# Swapping side chains in an antibody against BolA

The target is the cell division protein BolA from Gammaproteobacteria: MSPAEILQILQSEAPEVNWTVDGDGYKYQVHAVGDVFSGLNAVKRQQFVYQLLNPYIADGRIHAVTIVAQTPAEHSGA

The starting binder is an antibody Fv: VH: QVQLVQSGAEVKKPGASVKVSCKASGYTFTDYNLNWMRQAPGQGLEWMGWINPKYGVTKYADKFQGRVTFTLDTSISTAYMELSRLRSDDTAVYYCARLEYNPVASDYWGQGTLVTVSS VL: DVVMTQSPLSLPVTLGQPASISCRSSQSVVSKLGSNLLHWYLQKPGQSPQLLIYKASNRASGVPDRFSGSGSGTDFTLKISRVEAEDVGVYYCMQTVGGTGTFGQGTKLEIK

Co-folded model of the target and the binder:
Amino acid sequence: MSPAEILQILQSEAPEVNWTVDGDGYKYQVHAVGDVFSGLNAVKRQQFVYQLLNPYIADGRIHAVTIVAQTPAEHSGA
Amino acid sequence: QVQLVQSGAEVKKPGASVKVSCKASGYTFTDYNLNWMRQAPGQGLEWMGWINPKYGVTKYADKFQGRVTFTLDTSISTAYMELSRLRSDDTAVYYCARLEYNPVASDYWGQGTLVTVSS
Amino acid sequence: DVVMTQSPLSLPVTLGQPASISCRSSQSVVSKLGSNLLHWYLQKPGQSPQLLIYKASNRASGVPDRFSGSGSGTDFTLKISRVEAEDVGVYYCMQTVGGTGTFGQGTKLEIK
Repeated sequence: MSPAEILQILQSEAPEVNWTVDGDGYKYQVHAVGDVFSGLNAVKRQQFVYQLLNPYIADGRIHAVTIVAQTPAEHSGA
Repeated sequence: QVQLVQSGAEVKKPGASVKVSCKASGYTFTDYNLNWMRQAPGQGLEWMGWINPKYGVTKYADKFQGRVTFTLDTSISTAYMELSRLRSDDTAVYYCARLEYNPVASDYWGQGTLVTVSS
Repeated sequence: DVVMTQSPLSLPVTLGQPASISCRSSQSVVSKLGSNLLHWYLQKPGQSPQLLIYKASNRASGVPDRFSGSGSGTDFTLKISRVEAEDVGVYYCMQTVGGTGTFGQGTKLEIK
């Protein structure tokens, strides 16, 4: 899958999150910024992102995904 | 300040196409999706779709799928909406708007572009 | 296929009095992540729409405190505590679930 295809899935499933996807077609890094992560620990944040991609991980189209999930406050520096 | 400046009014014949431009300034163009809406005279707002400027990913409302195309020229921070096979009921003011991810809402709107389709 | 229904469609109000606008969706507008993806816009006469309330209850930047939003799921309300002359225009609710968009029909607020 391309990063753009993964982005389209994520933006349709969870439009309240600012998604960035990088990758080589096999391994990916997903950066997520959103208020929905407030009060969630790292495990819960990982689980929310993985569930959106799980069909593609399960069938092998996505081999490895690194997830960085932040609130806007945690991401801010602009 | 954030600004979205749209191209001028257009008059078209049925069956033609129209291309409306939306030039962005005051923010990093590739950081936000752009929404496209329209409003027929005396009627309510209608969502047409959005485009992600960083990846070129699009979402079109079902009603416009197959007739609308969103494109970009990121070198001049400009988005385009092209609507083909125009009908008289496509007469409307067309808006672009910046789609803020965190609120999932359009926080800055262009001034609108009147497109009139008449025979 | 989400249908957004506003009421009333026409709302004459006396200056200084409260106003309330209802928006109902045919389906839940709660995202998979638990957010109410329901927003309110105002279109003043001759102007482009402007965002008032996002995610049901959050005021956009620069929006006066007299505007408030409430509700969840399928039923939402926009309230203006004291109507001012500058509040005249058409109010729209909009849902954005699934990365889509559907507007309500609009509520035209006028001063009596």

The site spans BolA's first helix (A4 to E13), the following loop (A14, P15, E16) and nearby residues including V21, D35, V36 and F48. Target residues have no prefix, while H: and L: mark the antibody's heavy and light chains, each numbered sequentially.

All structures and effects on binding here are computed, not measured. Each mutant is compared with the baseline, the best design so far.

## L:L33H

Q: What does histidine do in place of this CDR-L1 leucine?

A: Predicted affinity is about the same, so leucine stays. Leucine rests against E16, V36 and F48. Histidine keeps E16 and F48 and trades V36 for A14, apparently an even exchange.

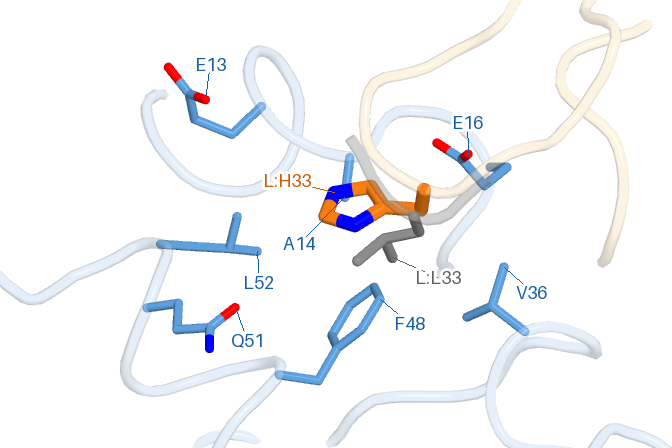
L:L33H near A14, E16, V36 and F48, with the old side chain gray, the new one orange and target residues blue. Here and below, any dashes link polar atoms that lie close in one sampled model; the description keeps to bonds found in a majority of the models.

## L:S35F

Q: What if a small CDR-L1 serine becomes phenylalanine?

A: The swap is predicted to weaken binding. Serine only grazes E16, and the mutant cannot be placed reliably on BolA. The ring may lack room, though no dependable contacts confirm this.

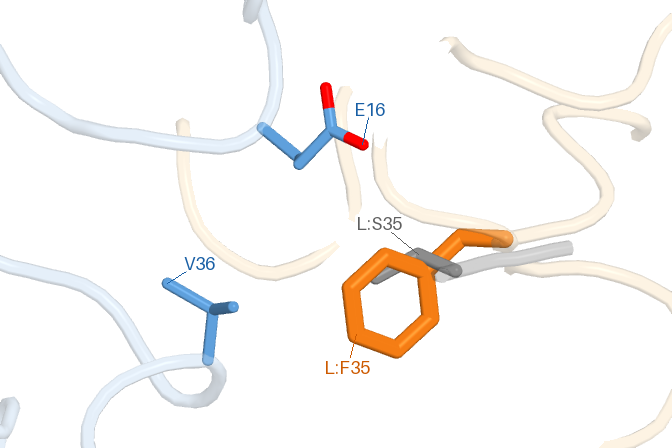
L:S35F beside E16 and V36.

## H:T58V

Q: Does this CDR-H2 threonine's hydroxyl matter?

A: Valine is computed to be roughly neutral, and the baseline stands. Both residues hydrogen-bond to Q8 through their backbone, which probably explains why replacing a hydroxyl with a methyl changes little.

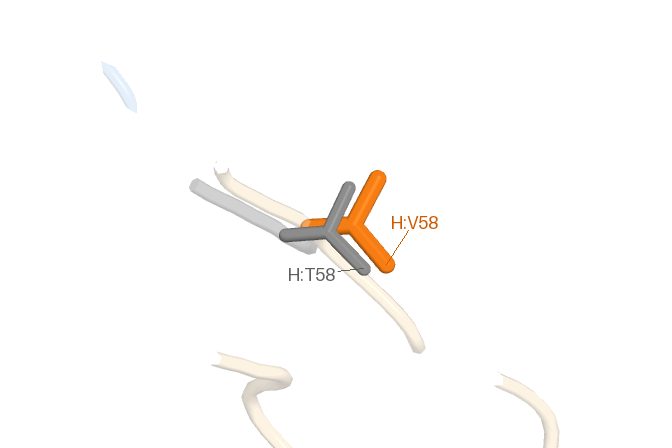
H:T58V, with no target residue close enough to draw.

## H:L99F

Q: How does phenylalanine compare with leucine in CDR-H3?

A: Predicted affinity is far higher, and this mutant becomes the baseline. Neither residue touches BolA steadily at this stage. Elsewhere, L:K32 gains contact with L52, and L:S35 settles against E16 with a hydrogen bond. The ring may act indirectly, by adjusting how the loops sit.

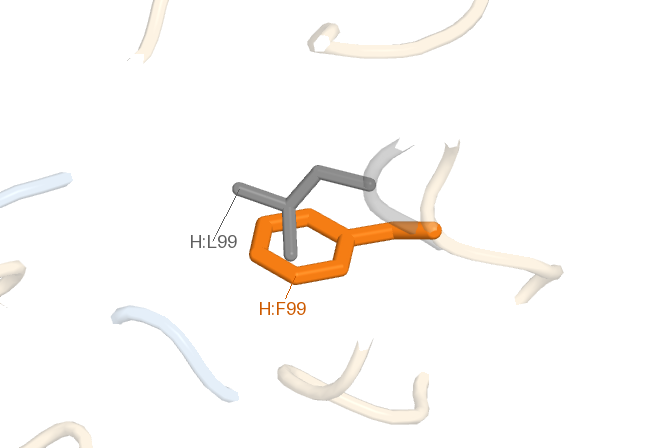
H:L99F, with no target residue in drawing range.

## L:G99L

Q: What happens when this CDR-L3 glycine becomes leucine?

A: The mutant is predicted to bind worse. Glycine's backbone hydrogen-bonds to that of S12. Leucine gives up this bond to touch Q11 and P15, while H:W50 loses Q11 and L:L37 loses P15. It seems to displace its own neighbors.

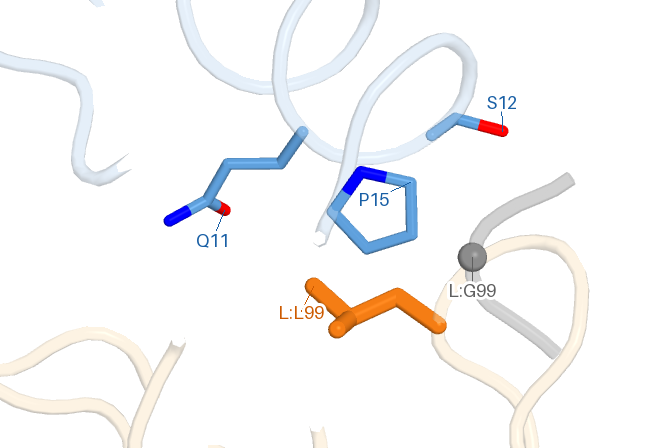
L:G99L with Q11, S12 and P15.

## L:G98H

Q: And histidine at the adjacent glycine?

A: This is computed to be strongly unfavorable. Both residues merely brush S12, but L:K32 loses contact with L52, L:S35 no longer rests on E16, and a salt bridge from L:K55 to D35 disappears. The loop may need glycine's backbone freedom.

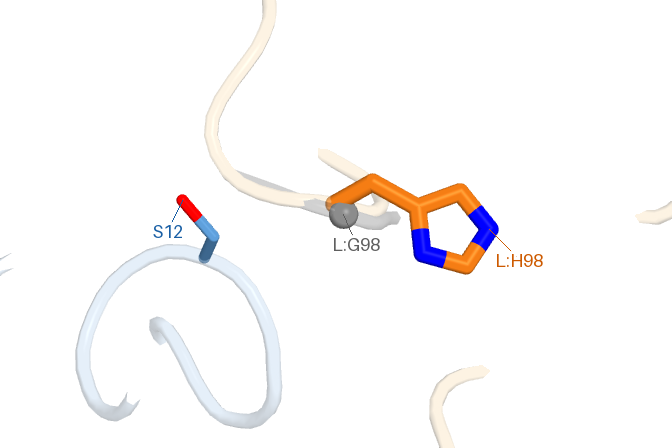
L:G98H next to S12.

## L:K32R

Q: How does arginine compare with lysine in CDR-L1?

A: Predicted affinity is much lower. Both positive side chains form a salt bridge with E13 and lie against L52, so the local contacts do not explain the drop. Elsewhere, the bridge from L:K55 to D35 is lost.

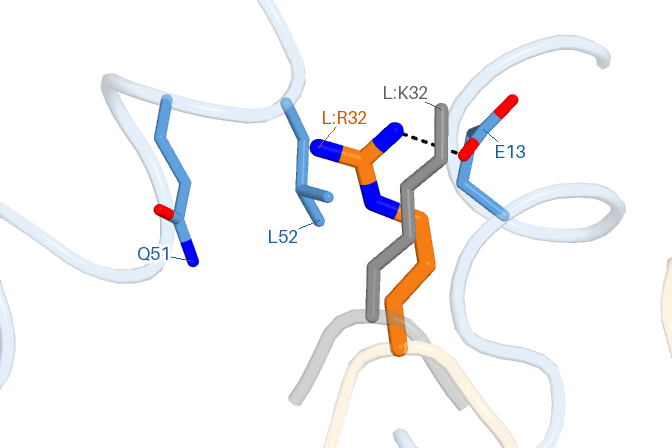
L:K32R with E13, Q51 and L52.

## H:Y55F

Q: What comes of removing this CDR-H2 tyrosine's hydroxyl?

A: The swap is predicted to weaken binding. Phenylalanine still lies against A4 and L7, but cannot make tyrosine's hydrogen bond to the V21 backbone. That missing bond is the likely cost.

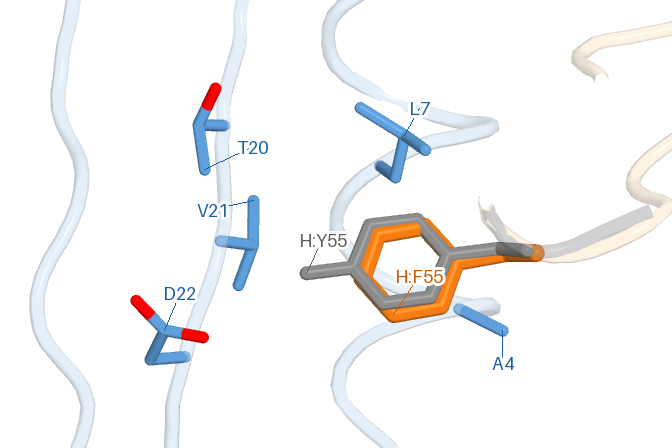
H:Y55F near A4, L7 and V21.

## H:V104A

Q: What if this CDR-H3 valine shrinks to alanine?

A: The mutant is predicted to bind better and becomes the baseline, retaining H:L99F. Valine touches P15 and E16, alanine only E16. However, H:Y101 gains contact with E16 and V17, and the L:K32 backbone hydrogen-bonds to Q51. Less bulk may let the surrounding loops settle closer. The bridge from L:K55 to D35 goes here too, so its loss alone probably does not explain the earlier setbacks.

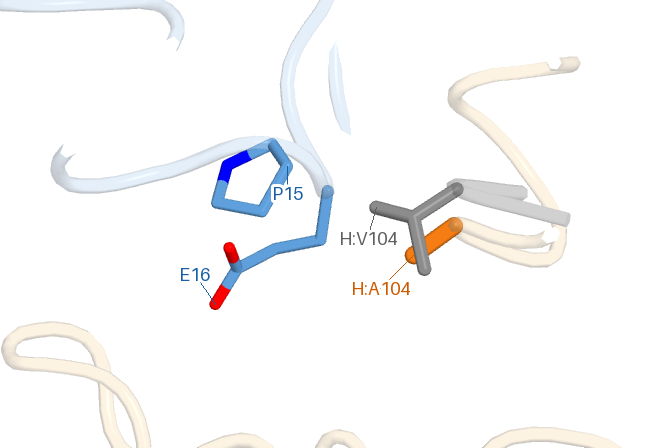
H:V104A beside P15 and E16.

## H:A104H

Q: How does histidine fare at the same position?

A: Predicted affinity is far lower, so alanine stays. Alanine sits against E16, whereas the histidine mutant has no trustworthy bound arrangement. With alanine ahead of valine and histidine well behind, tight space is a reasonable inference.

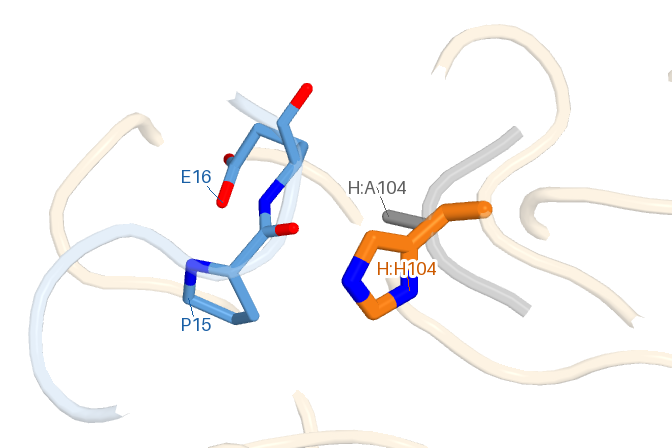
H:A104H beside P15 and E16.

## L:L37D

Q: What does aspartate do in place of this CDR-L1 leucine?

A: It is predicted to weaken binding greatly. Leucine covers P15 and E16, while the mutant's position on BolA is uncertain. Aspartate removes nonpolar surface and would put a negative charge near E16, and either could be costly.

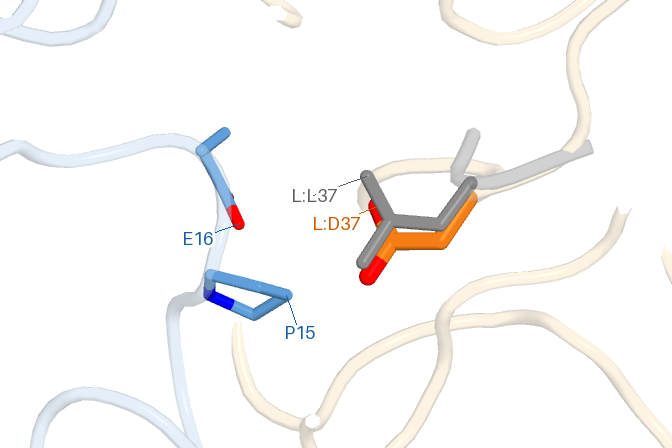
L:L37D with P15 and E16.

## H:P53L

Q: Does exchanging this CDR-H2 proline for leucine matter?

A: Predicted binding hardly changes, and proline is kept. Neither residue has a lasting contact with BolA. The backbone hydrogen bond from H:T58 to Q8 disappears, suggesting that it is dispensable.

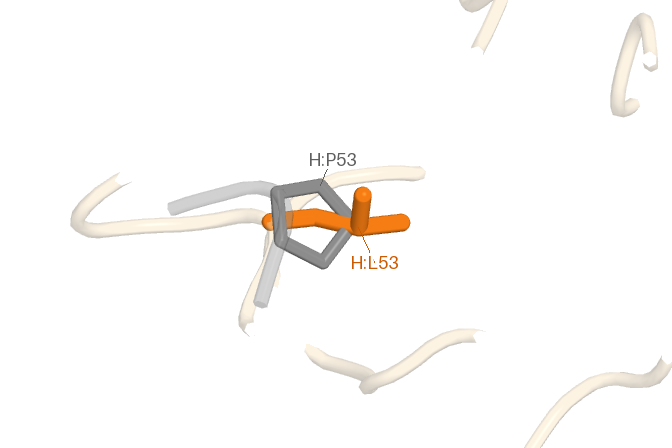
H:P53L, with no target residue near enough to show.

## L:L33Y

Q: What about tyrosine at light-chain position 33?

A: The swap is computed to be highly unfavorable. In this baseline, leucine nestles among A14, V36, F48 and L52. Tyrosine adds a hydrogen bond to the F48 backbone but loses V36, and both H:Y101 and L:S35 stop packing against E16. Since histidine is tolerated in the starting design, tyrosine's greater length may be the problem, more than the presence of a ring.

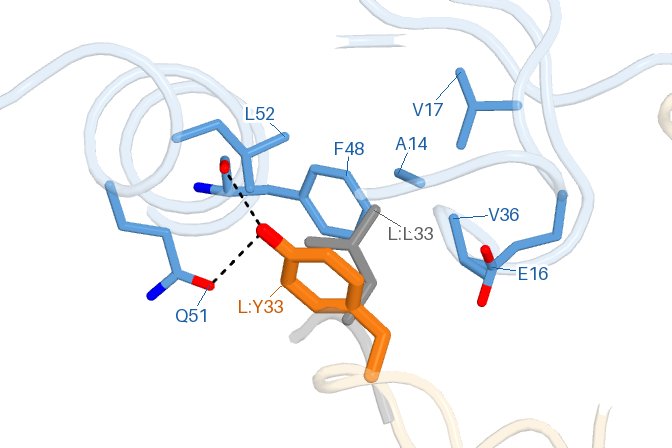
L:L33Y among A14, V36, F48 and L52.

## L:G99Y

Q: How does an aromatic residue fare at this CDR-L3 glycine?

A: The mutant is predicted to bind much worse. Like leucine, tyrosine reaches Q11 and P15 but forfeits the backbone bond to S12. L:G98 picks up a bond to S12, while L:K32 loses Q51 and L52. Both swaps suggest that bulk here disturbs the light chain's fit.

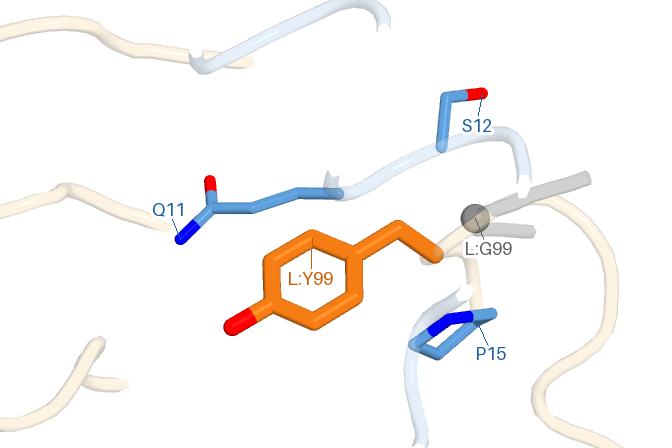
L:G99Y with Q11, S12 and P15.

## H:N102R

Q: What happens when this CDR-H3 asparagine becomes arginine?

A: The swap is predicted to strengthen binding and is carried forward. In the baseline, asparagine scarcely reaches D35. Arginine forms a salt bridge with it and leans on P72, so its length and positive charge both appear useful.

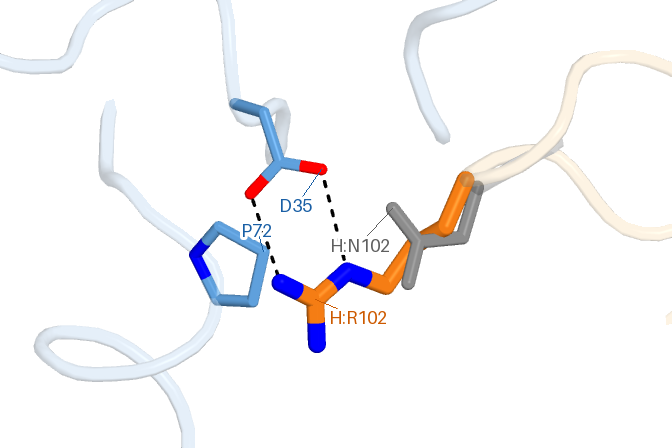
H:N102R with D35 and P72.

## The design with H:L99F, H:V104A and H:N102R

The best design overall carries these three swaps: VH: QVQLVQSGAEVKKPGASVKVSCKASGYTFTDYNLNWMRQAPGQGLEWMGWINPKYGVTKYADKFQGRVTFTLDTSISTAYMELSRLRSDDTAVYYCARFEYRPAASDYWGQGTLVTVSS VL: DVVMTQSPLSLPVTLGQPASISCRSSQSVVSKLGSNLLHWYLQKPGQSPQLLIYKASNRASGVPDRFSGSGSGTDFTLKISRVEAEDVGVYYCMQTVGGTGTFGQGTKLEIK

Its predicted affinity is far higher than the starting antibody's, and its interface is modelled with confidence. In this complex, H:F99 touches P15 directly.

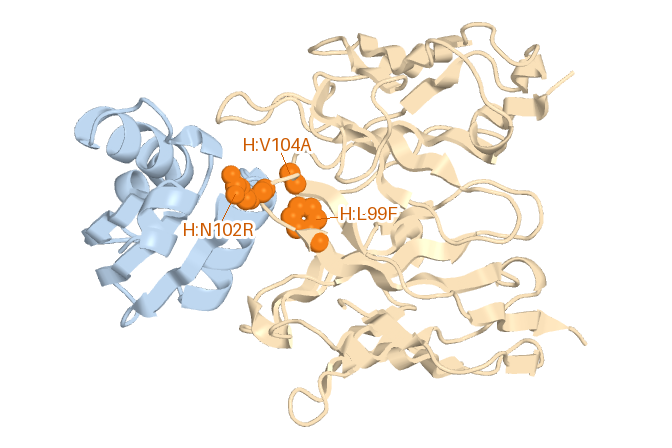
The final complex, with BolA pale blue, the antibody pale orange and side chains that differ from the start as orange spheres.

## What BolA wants from a binder

The predictions favor a close fit around P15 and E16: aromatic H:F99 and H:Y101, small H:A104 and nonpolar L:L37, with L:S31 and L:S35 hydrogen-bonding to E16. Beside them, the patch formed by A14, V36 and F48 suits a medium-sized residue such as L:L33.

Positive side chains pair with two acidic residues, H:R102 with D35 and L:K32 with E13, where lysine is strongly preferred to arginine. Along the first helix, H:W50 and H:V57 supply packing, H:Y55 also reaches the V21 backbone with its hydroxyl, and L:G98 and L:G99 bond backbone to backbone with S12.

The predictions argue against bulk at those glycines, L:S35 or H:A104, against tyrosine at L:L33, and against a negative charge at L:L37. Even a swap that adds a contact can lower predicted affinity when neighboring contacts are lost.